User: What surface does this nanobody cover on its target, a DUF2063 domain-containing protein from Verrucomicrobiaceae?

The target: MTSSEARELSHLLARIGAHLDQSVAFVHDHDTPENFIEYRRAVGKLMGDMFLDVMTPLYHRFPELLPDYLQGPHEIPAAAYLPSFYTPKPVTSTSQERGLEGT

The starting nanobody: QVQLVEYGGGSVQAGGYLRLSCVASGSYGFIVKMGWYRQAPGKERELVASILVTGLTNYADSVKGRFTISRDNAKNTVYLQMNSLKPEDTAVYYCAATLFGLSGTTYWGQGTQVTVSS

Backbone model:
Amino acid sequence: MTSSEARELSHLLARIGAHLDQSVAFVHDHDTPENFIEYRRAVGKLMGDMFLDVMTPLYHRFPELLPDYLQGPHEIPAAAYLPSFYTPKPVTSTSQERGLEGT
Amino acid sequence: QVQLVEYGGGSVQAGGYLRLSCVASGSYGFIVKMGWYRQAPGKERELVASILVTGLTNYADSVKGRFTISRDNAKNTVYLQMNSLKPEDTAVYYCAATLFGLSGTTYWGQGTQVTVSS
């Protein structure tokens, strides 16, 4: 596999991770808290296994692809994450705006 | 959306110790990095320590050898053991988390005050 082919694969894996995370937000917004907790647990495990067992070995083979958020040299372009599946609903301001969350 | 809540701040005399913890909750799938930043009055926020899900750590030079970061991945909780505290460590300490899948989006806690008196 060439460095260019590895980059394509790494961008696909990043997009898959983004879609899985978006699915957790989707379930949070559209299902019961009980179902959400179980869904998040299961999908979080899938994402963790993908990151540790698939993506990390790829980064060891192609260190130039290690993302900047992992303190590597590669900036993943925003376009690599498109198309998105789901954008989380905005948080209502009732408890958030107040010092209860950040002040 | 991620919520981060810090625990363990307070006042202590120089040479003392504190342990901070931070618990993540919310609609995240997987957190790849957690860490601690601090901001003293009149100064910019600075990295104190970070830890990747792999266990790889990074420390500011000013705390190396005195502070230890650790992480419980199953609980999405990060800890900061702060030993040999100095008045210069006085600051608001903020928890930070970086999600997988949002290109390094960083979420911040509300902060906890640490005060070290001589």

Model: It covers a mostly helical face and neighboring loops, including a nonpolar patch around target M47, F51 and M55. The structures and binding effects here are plausible, but all are computed rather than measured. Numbering runs sequentially along each chain, not by an antibody scheme.

User: The first round is S50L+T98D. Binder S50 in CDR2 grazes target Q71, and T98 in CDR3 rests against target Y69. Does this make a weaker binder?

Model: Not weaker; it is predicted to be stronger, and becomes the parent sequence, the basis for further substitutions. L50 still only grazes target Q71 and D98 loosens its contact with target Y69, so the contacts don't explain the gain.

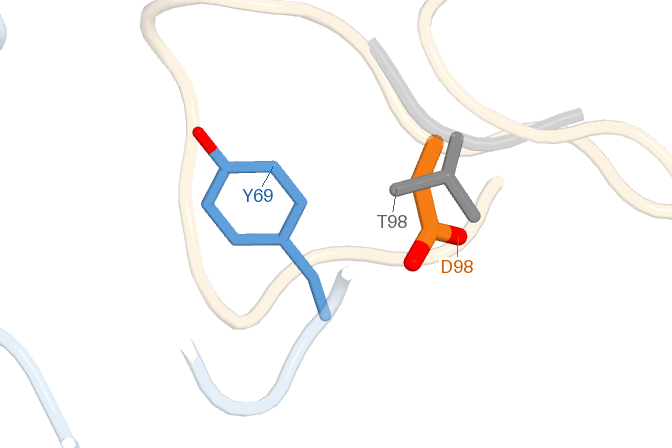
T98D beside target Y69, with the old side chain gray, the new one orange and target residues blue. Only one of the repeated predictions is pictured each time, with dashes for its possible hydrogen bonds; the description keeps to bonds found in a majority of the models.

User: Binder V32 in CDR1 lies against target F51 and Y69, and binder L52 in CDR2 against target L70. Is binding gained or reduced with V32A+L52T?

Model: Greatly reduced, in the prediction. A32 keeps only target Y69, and T52 has no consistent partner. Both substitutions remove nonpolar surface, so either may be responsible.

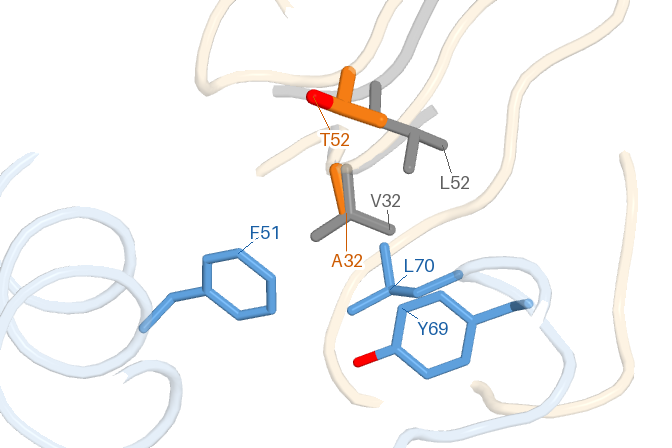
V32A+L52T with target F51, Y69 and L70.

User: Binder G101 in CDR3 skims target A14, G17, A18 and Y81, while binder L52 meets target L70. Does L52I+G101D make the nanobody stickier?

Model: No, it is modelled as far less sticky. I52 keeps target L70, while D101 only brushes target Y81. A carboxylate probably fits poorly against the helix, though the isoleucine may contribute.

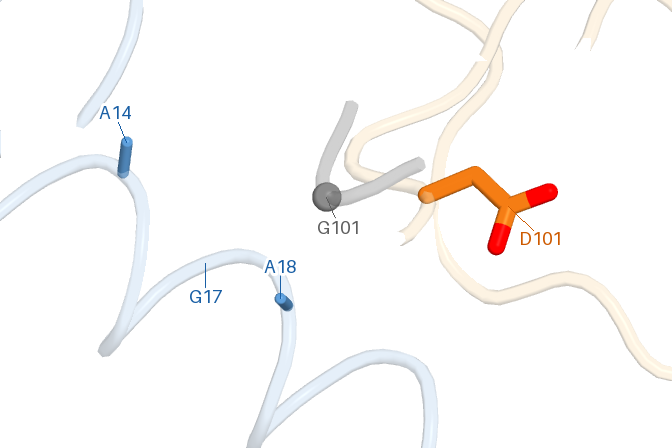
G101D with target A14, G17 and A18.

User: Binder L102 in CDR3 has no regular target contact. Is L102R stronger or weaker?

Model: Stronger, by prediction, and it becomes the parent sequence. R102 lies against target D21 and forms a salt bridge with it, while binder V53 picks up target L52. The long, positive side chain likely turns an idle position into a useful charge pair.

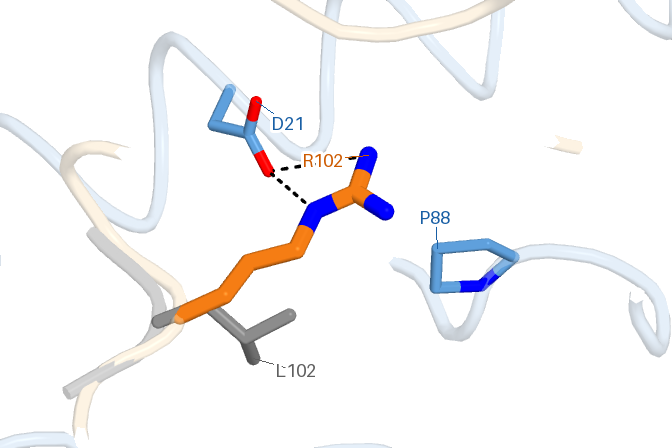
L102R with target D21 and P88.

User: Binder K33 in CDR1 hydrogen-bonds to the backbone of target Y69, and Y107 in CDR3 has no lasting contact. With K33V+Y107N, would binding get stronger?

Model: No, it is expected to weaken sharply. No reliable binding arrangement emerges, so new contacts can't be read. Valine's side chain cannot make the lysine's hydrogen bond, but losing the tyrosine may matter too.

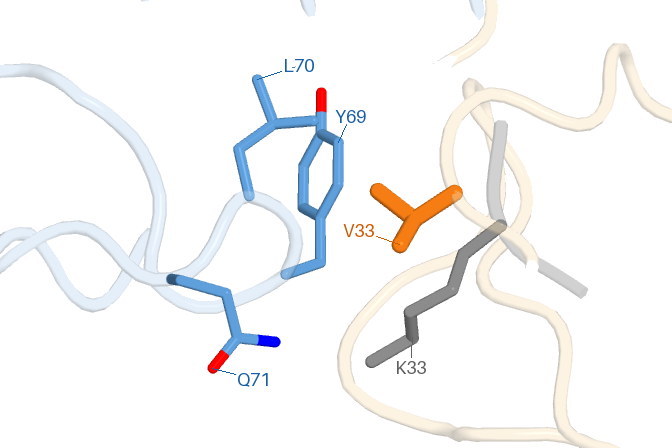
K33V with target Y69, L70 and Q71.

User: Binder G101 sits lightly on target G17 and A18. Can you tell me whether G101A weakens binding?

Model: Yes, it is predicted to. A101 presses on both residues, the nanobody shifts, and binder R102 stops packing against target D21. Together with the aspartate variant, this suggests little room for any side chain.

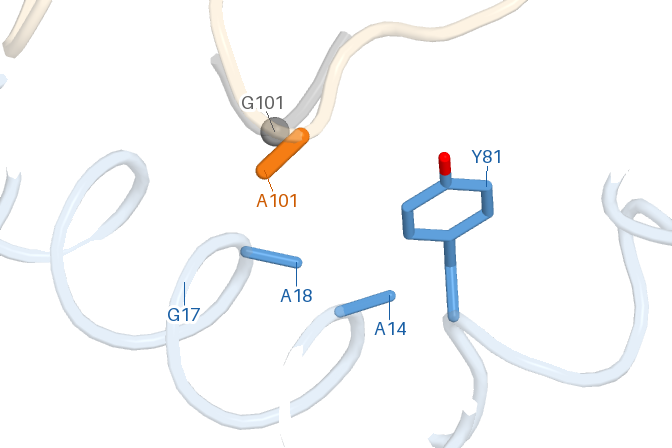
G101A with target A14, G17, A18 and Y81.

User: Binder Y28 in CDR1 brushes target D21, V24 and R40, and R102 pairs with target D21. Does Y28F+R102L gain or lose binding?

Model: The prediction is a loss. F28 keeps the same faint contacts, while L102 gives up the salt bridge. That is the likelier cause, since arginine alone helps at this position.

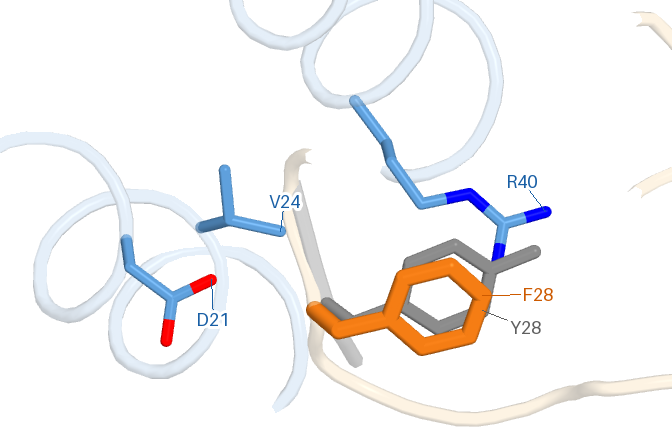
Y28F with target D21, V24 and R40.

User: The backbone of binder G29 in CDR1 hydrogen-bonds to target D21. Is G29P stickier?

Model: No, much less sticky in the model. P29 contacts target D21, V24 and M47, and binder S103 gains a hydrogen bond to target Y81, but the backbone bond is gone. Proline has no amide hydrogen to donate, and its ring may crowd the site.

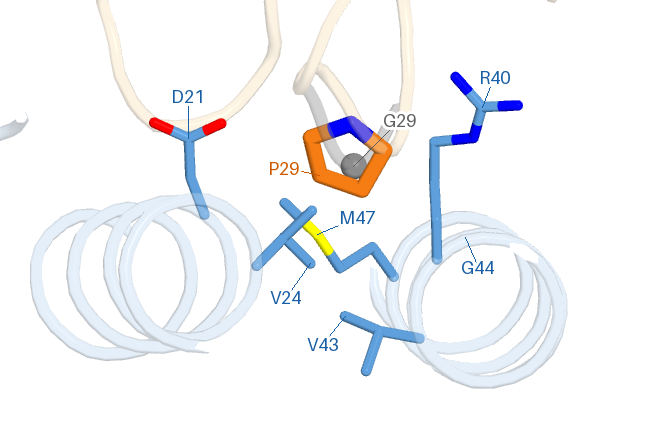
G29P with target D21, V24, R40 and M47.

User: Binder V53 in CDR2 nestles against target F51 and L52, while T106 in CDR3 has no stable partner. Stronger or weaker for V53E+T106V?

Model: Much weaker, as computed. E53 only grazes target F51 and V106 stays unengaged, although binder Y28 gains target R40. A charge on this greasy patch is the probable cost, but it isn't tested alone.

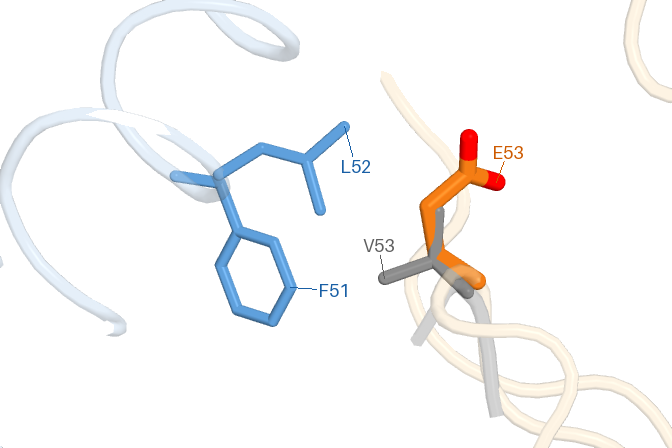
V53E with target F51 and L52.

User: Binder F30 in CDR1 covers target M47, G48 and F51. Would F30V strengthen binding?

Model: No, a large weakening is predicted. V30 loses target M47 and the nanobody moves. Binder Y28 gains target V24 and R40, but both backbone hydrogen bonds from binder G26 and G29 vanish. The phenyl ring seems to anchor the whole loop.

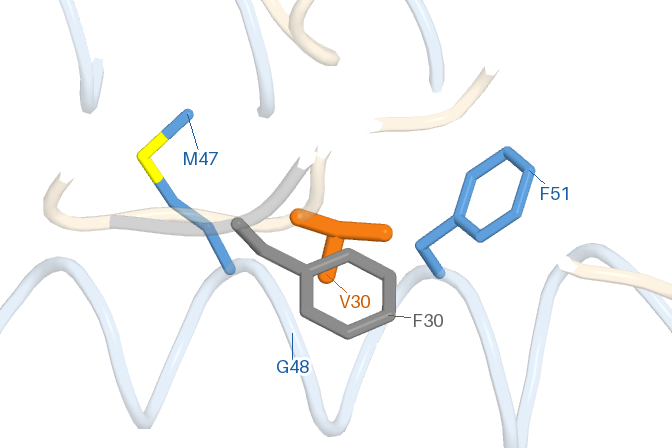
F30V with target M47, G48 and F51, the old binder laid onto the new pose.

User: Binder G26 in CDR1 makes a backbone hydrogen bond to target R40, and Y107 makes no dependable contact. I wonder whether G26L+Y107T binds more weakly.

Model: Yes, far more weakly in the prediction. The nanobody shifts, binder S27 takes over the bond to target R40 but leaves target H28, and binder G29 loses target D21. Glycine may permit a necessary loop shape, though T107, still unengaged, could share the blame.

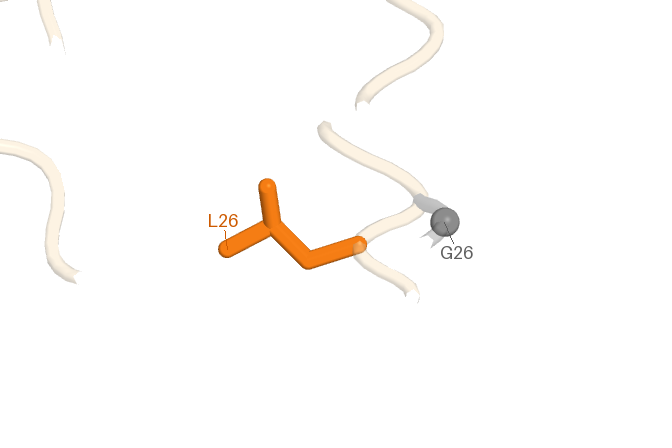
G26L, with the old binder laid onto the new pose and no target residue near enough to draw.

User: Binder S27 in CDR1 touches target A25 and H28, and F100 in CDR3 sits among target G17, M47, M50, F51 and M55. Is binding gained or reduced by S27H+F100Y?

Model: Reduced, according to the model, despite new hydrogen bonds from H27 to target H28 and from Y100 to the backbone of target L13. H27 loses target A25, and binder V53 loses target L52. Burying a hydroxyl among methionines may cost more than its bond repays, but the substitutions can't be separated.

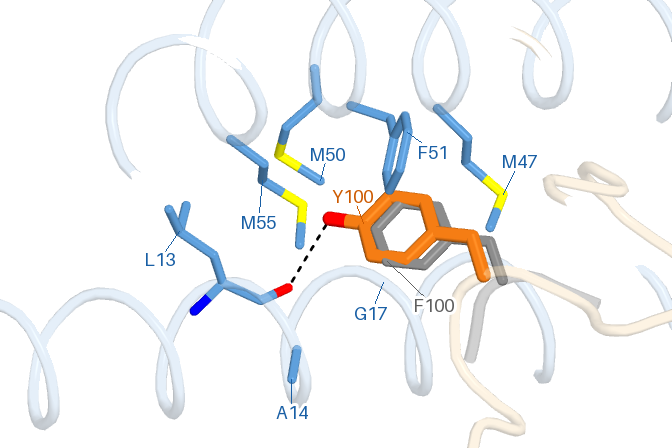
F100Y with target L13, G17, M47, M50, F51 and M55.

User: Binder G104 in CDR3 has no persistent target contact. Does G104P add stickiness?

Model: No, it is predicted to be about equally sticky, and the parent sequence stays. P104 also finds no partner, and contacts gained and lost elsewhere appear to balance.

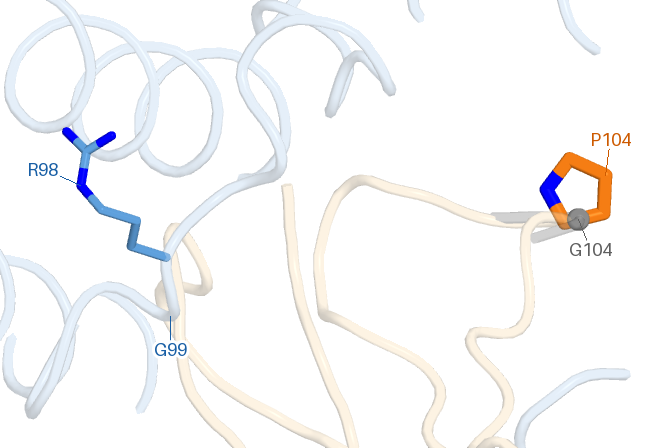
G104P with target R98 and G99.

User: Back at binder G29, with its backbone bond to target D21, is G29F stronger or weaker?

Model: The prediction is far weaker. F29 reaches target V24, R40, G44 and M47, but the hydrogen bond disappears. Phenylalanine does have an amide hydrogen, so bulk probably disrupts the close approach.

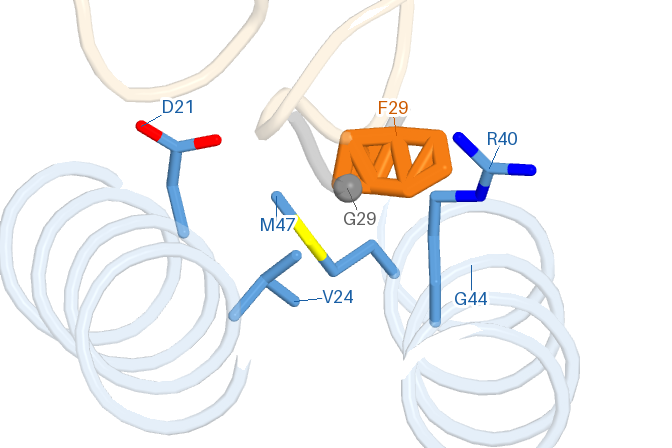
G29F with target D21, V24, R40, G44 and M47.

User: If the unengaged binder G104 were changed by G104Y, would binding get stronger?

Model: No, it is expected to weaken instead. Y104 hydrogen-bonds to the backbone of target I76 and leans on target Y81, but the nanobody shifts and binder S103 trades packing against that tyrosine for a hydrogen bond. Since proline is tolerated, size is the likelier problem.

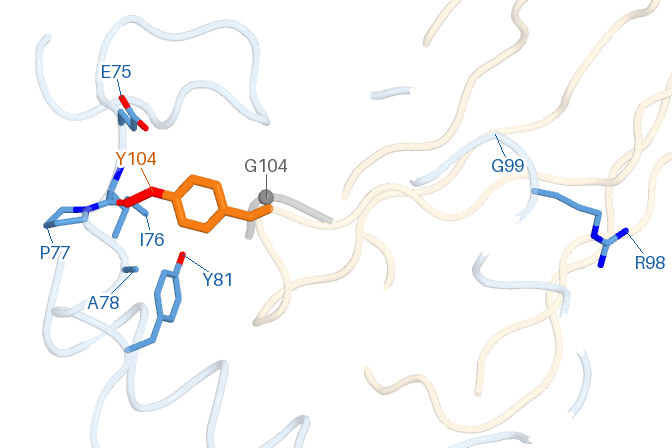
G104Y with target I76, P77, A78 and Y81.

User: Binder R102 bridges to target D21, and S103 in CDR3 rests on target Y69 and Y81. Does R102L+S103G make a weaker binder?

Model: Yes, a much weaker one by prediction. The salt bridge goes, G103 only skims target Y81, and the nanobody moves. The drop exceeds that of Y28F+R102L, hinting that the serine contributes too.

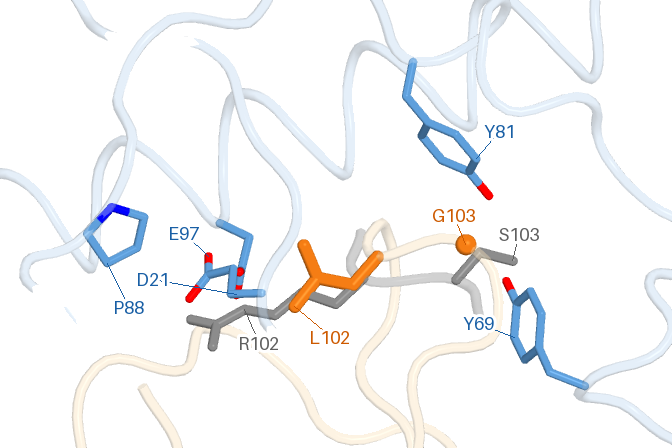
R102L+S103G with target D21, Y69 and Y81.

User: G29I also replaces the binder glycine bonded to target D21. Is binding gained or reduced?

Model: Heavily reduced, as modelled. I29 touches target D21, V24, V43, G44 and M47, yet the backbone bond is lost and the nanobody shifts. Three different side chains all break that bond, suggesting only glycine fits.

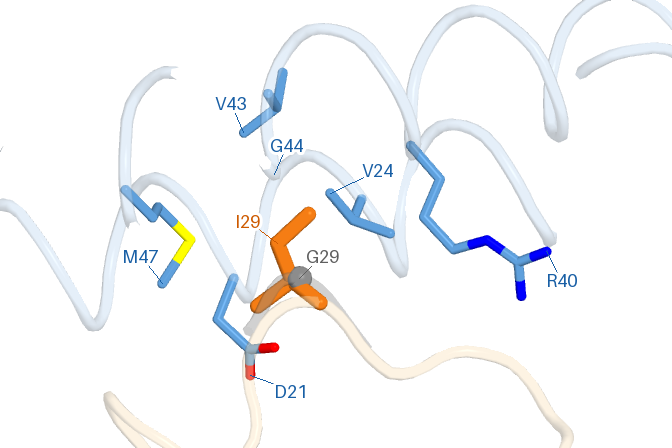
G29I with target D21, V24, V43, G44 and M47.

User: Binder Y28 lightly meets target D21, V24 and R40, and binder D98 just grazes target Y69. Is Y28F+D98T stickier?

Model: Yes, it is predicted to be stickier, and becomes the parent sequence. F28 keeps its faint contacts, while T98 settles back against target Y69. The nanobody shifts, and binder S103 leaves that tyrosine. Threonine plausibly suits the ring better than a carboxylate does, though neither substitution is isolated.

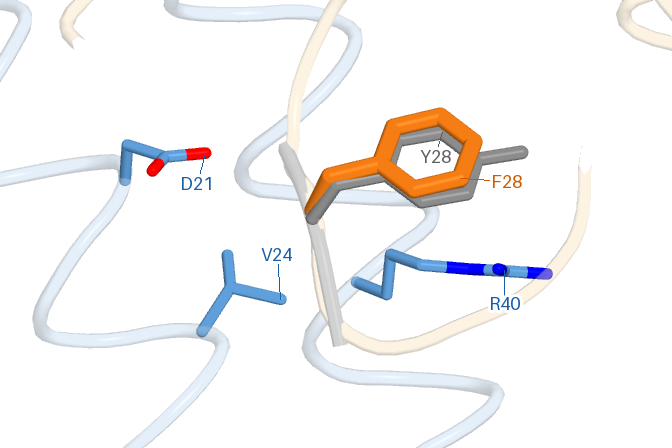
Y28F beside target D21, V24 and R40.

User: Binder S27 contacts target A25, H28 and F36, and V53 contacts target F51 and L52. Which word fits S27I+V53W, stronger or weaker?

Model: Weaker, by a wide predicted margin. I27 loses all consistent contact. W53 keeps target F51, reaches target L70 and hydrogen-bonds to target T56, but leaves target L52. Either side chain may be too large.

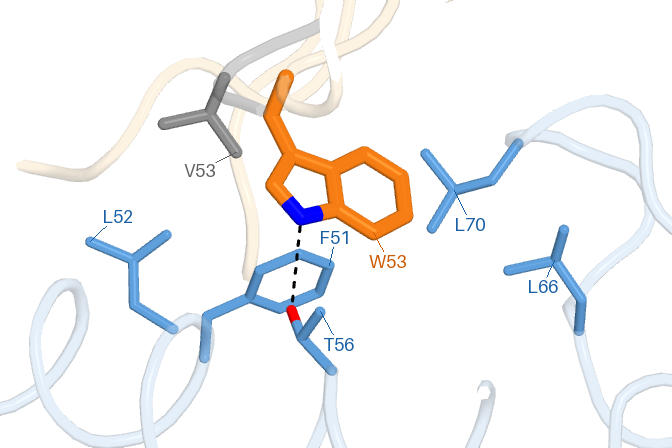
V53W with target F51, L52, T56 and L70.

User: Which design is best overall?

Model: The one carrying Y28F+S50L+L102R, with position 98 back at threonine. It is predicted to bind far better than the start, with a confidently modelled interface.

Its sequence: QVQLVEYGGGSVQAGGYLRLSCVASGSFGFIVKMGWYRQAPGKERELVALILVTGLTNYADSVKGRFTISRDNAKNTVYLQMNSLKPEDTAVYYCAATLFGRSGTTYWGQGTQVTVSS

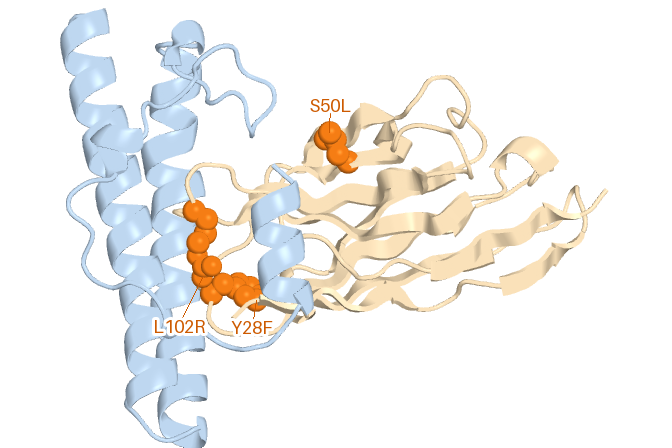
The final complex, with the target pale blue, the binder pale orange and side chains that differ from the start as orange spheres.

User: What does this target want from a binder?

Model: The predictions favor phenylalanines at binder 30 and 100 on the patch around target M47 and F51, flanked by modest nonpolar side chains at binder 32, 52 and 53. They favor arginine at binder 102 for target D21, and glycine at binder 29 and 101, close against the helices.

Paired substitutions give less certain support for binder G26 bonding to target R40, K33 and T98 at target Y69, and small serines at binder 27 and 103. Binder F28 and L50 are retained, but their individual value is unknown.

The predictions argue against shrinking the nonpolar anchors, putting charge on their patch, or adding bulk at binder 29, 101 and 104, where extra contacts come with weaker computed binding.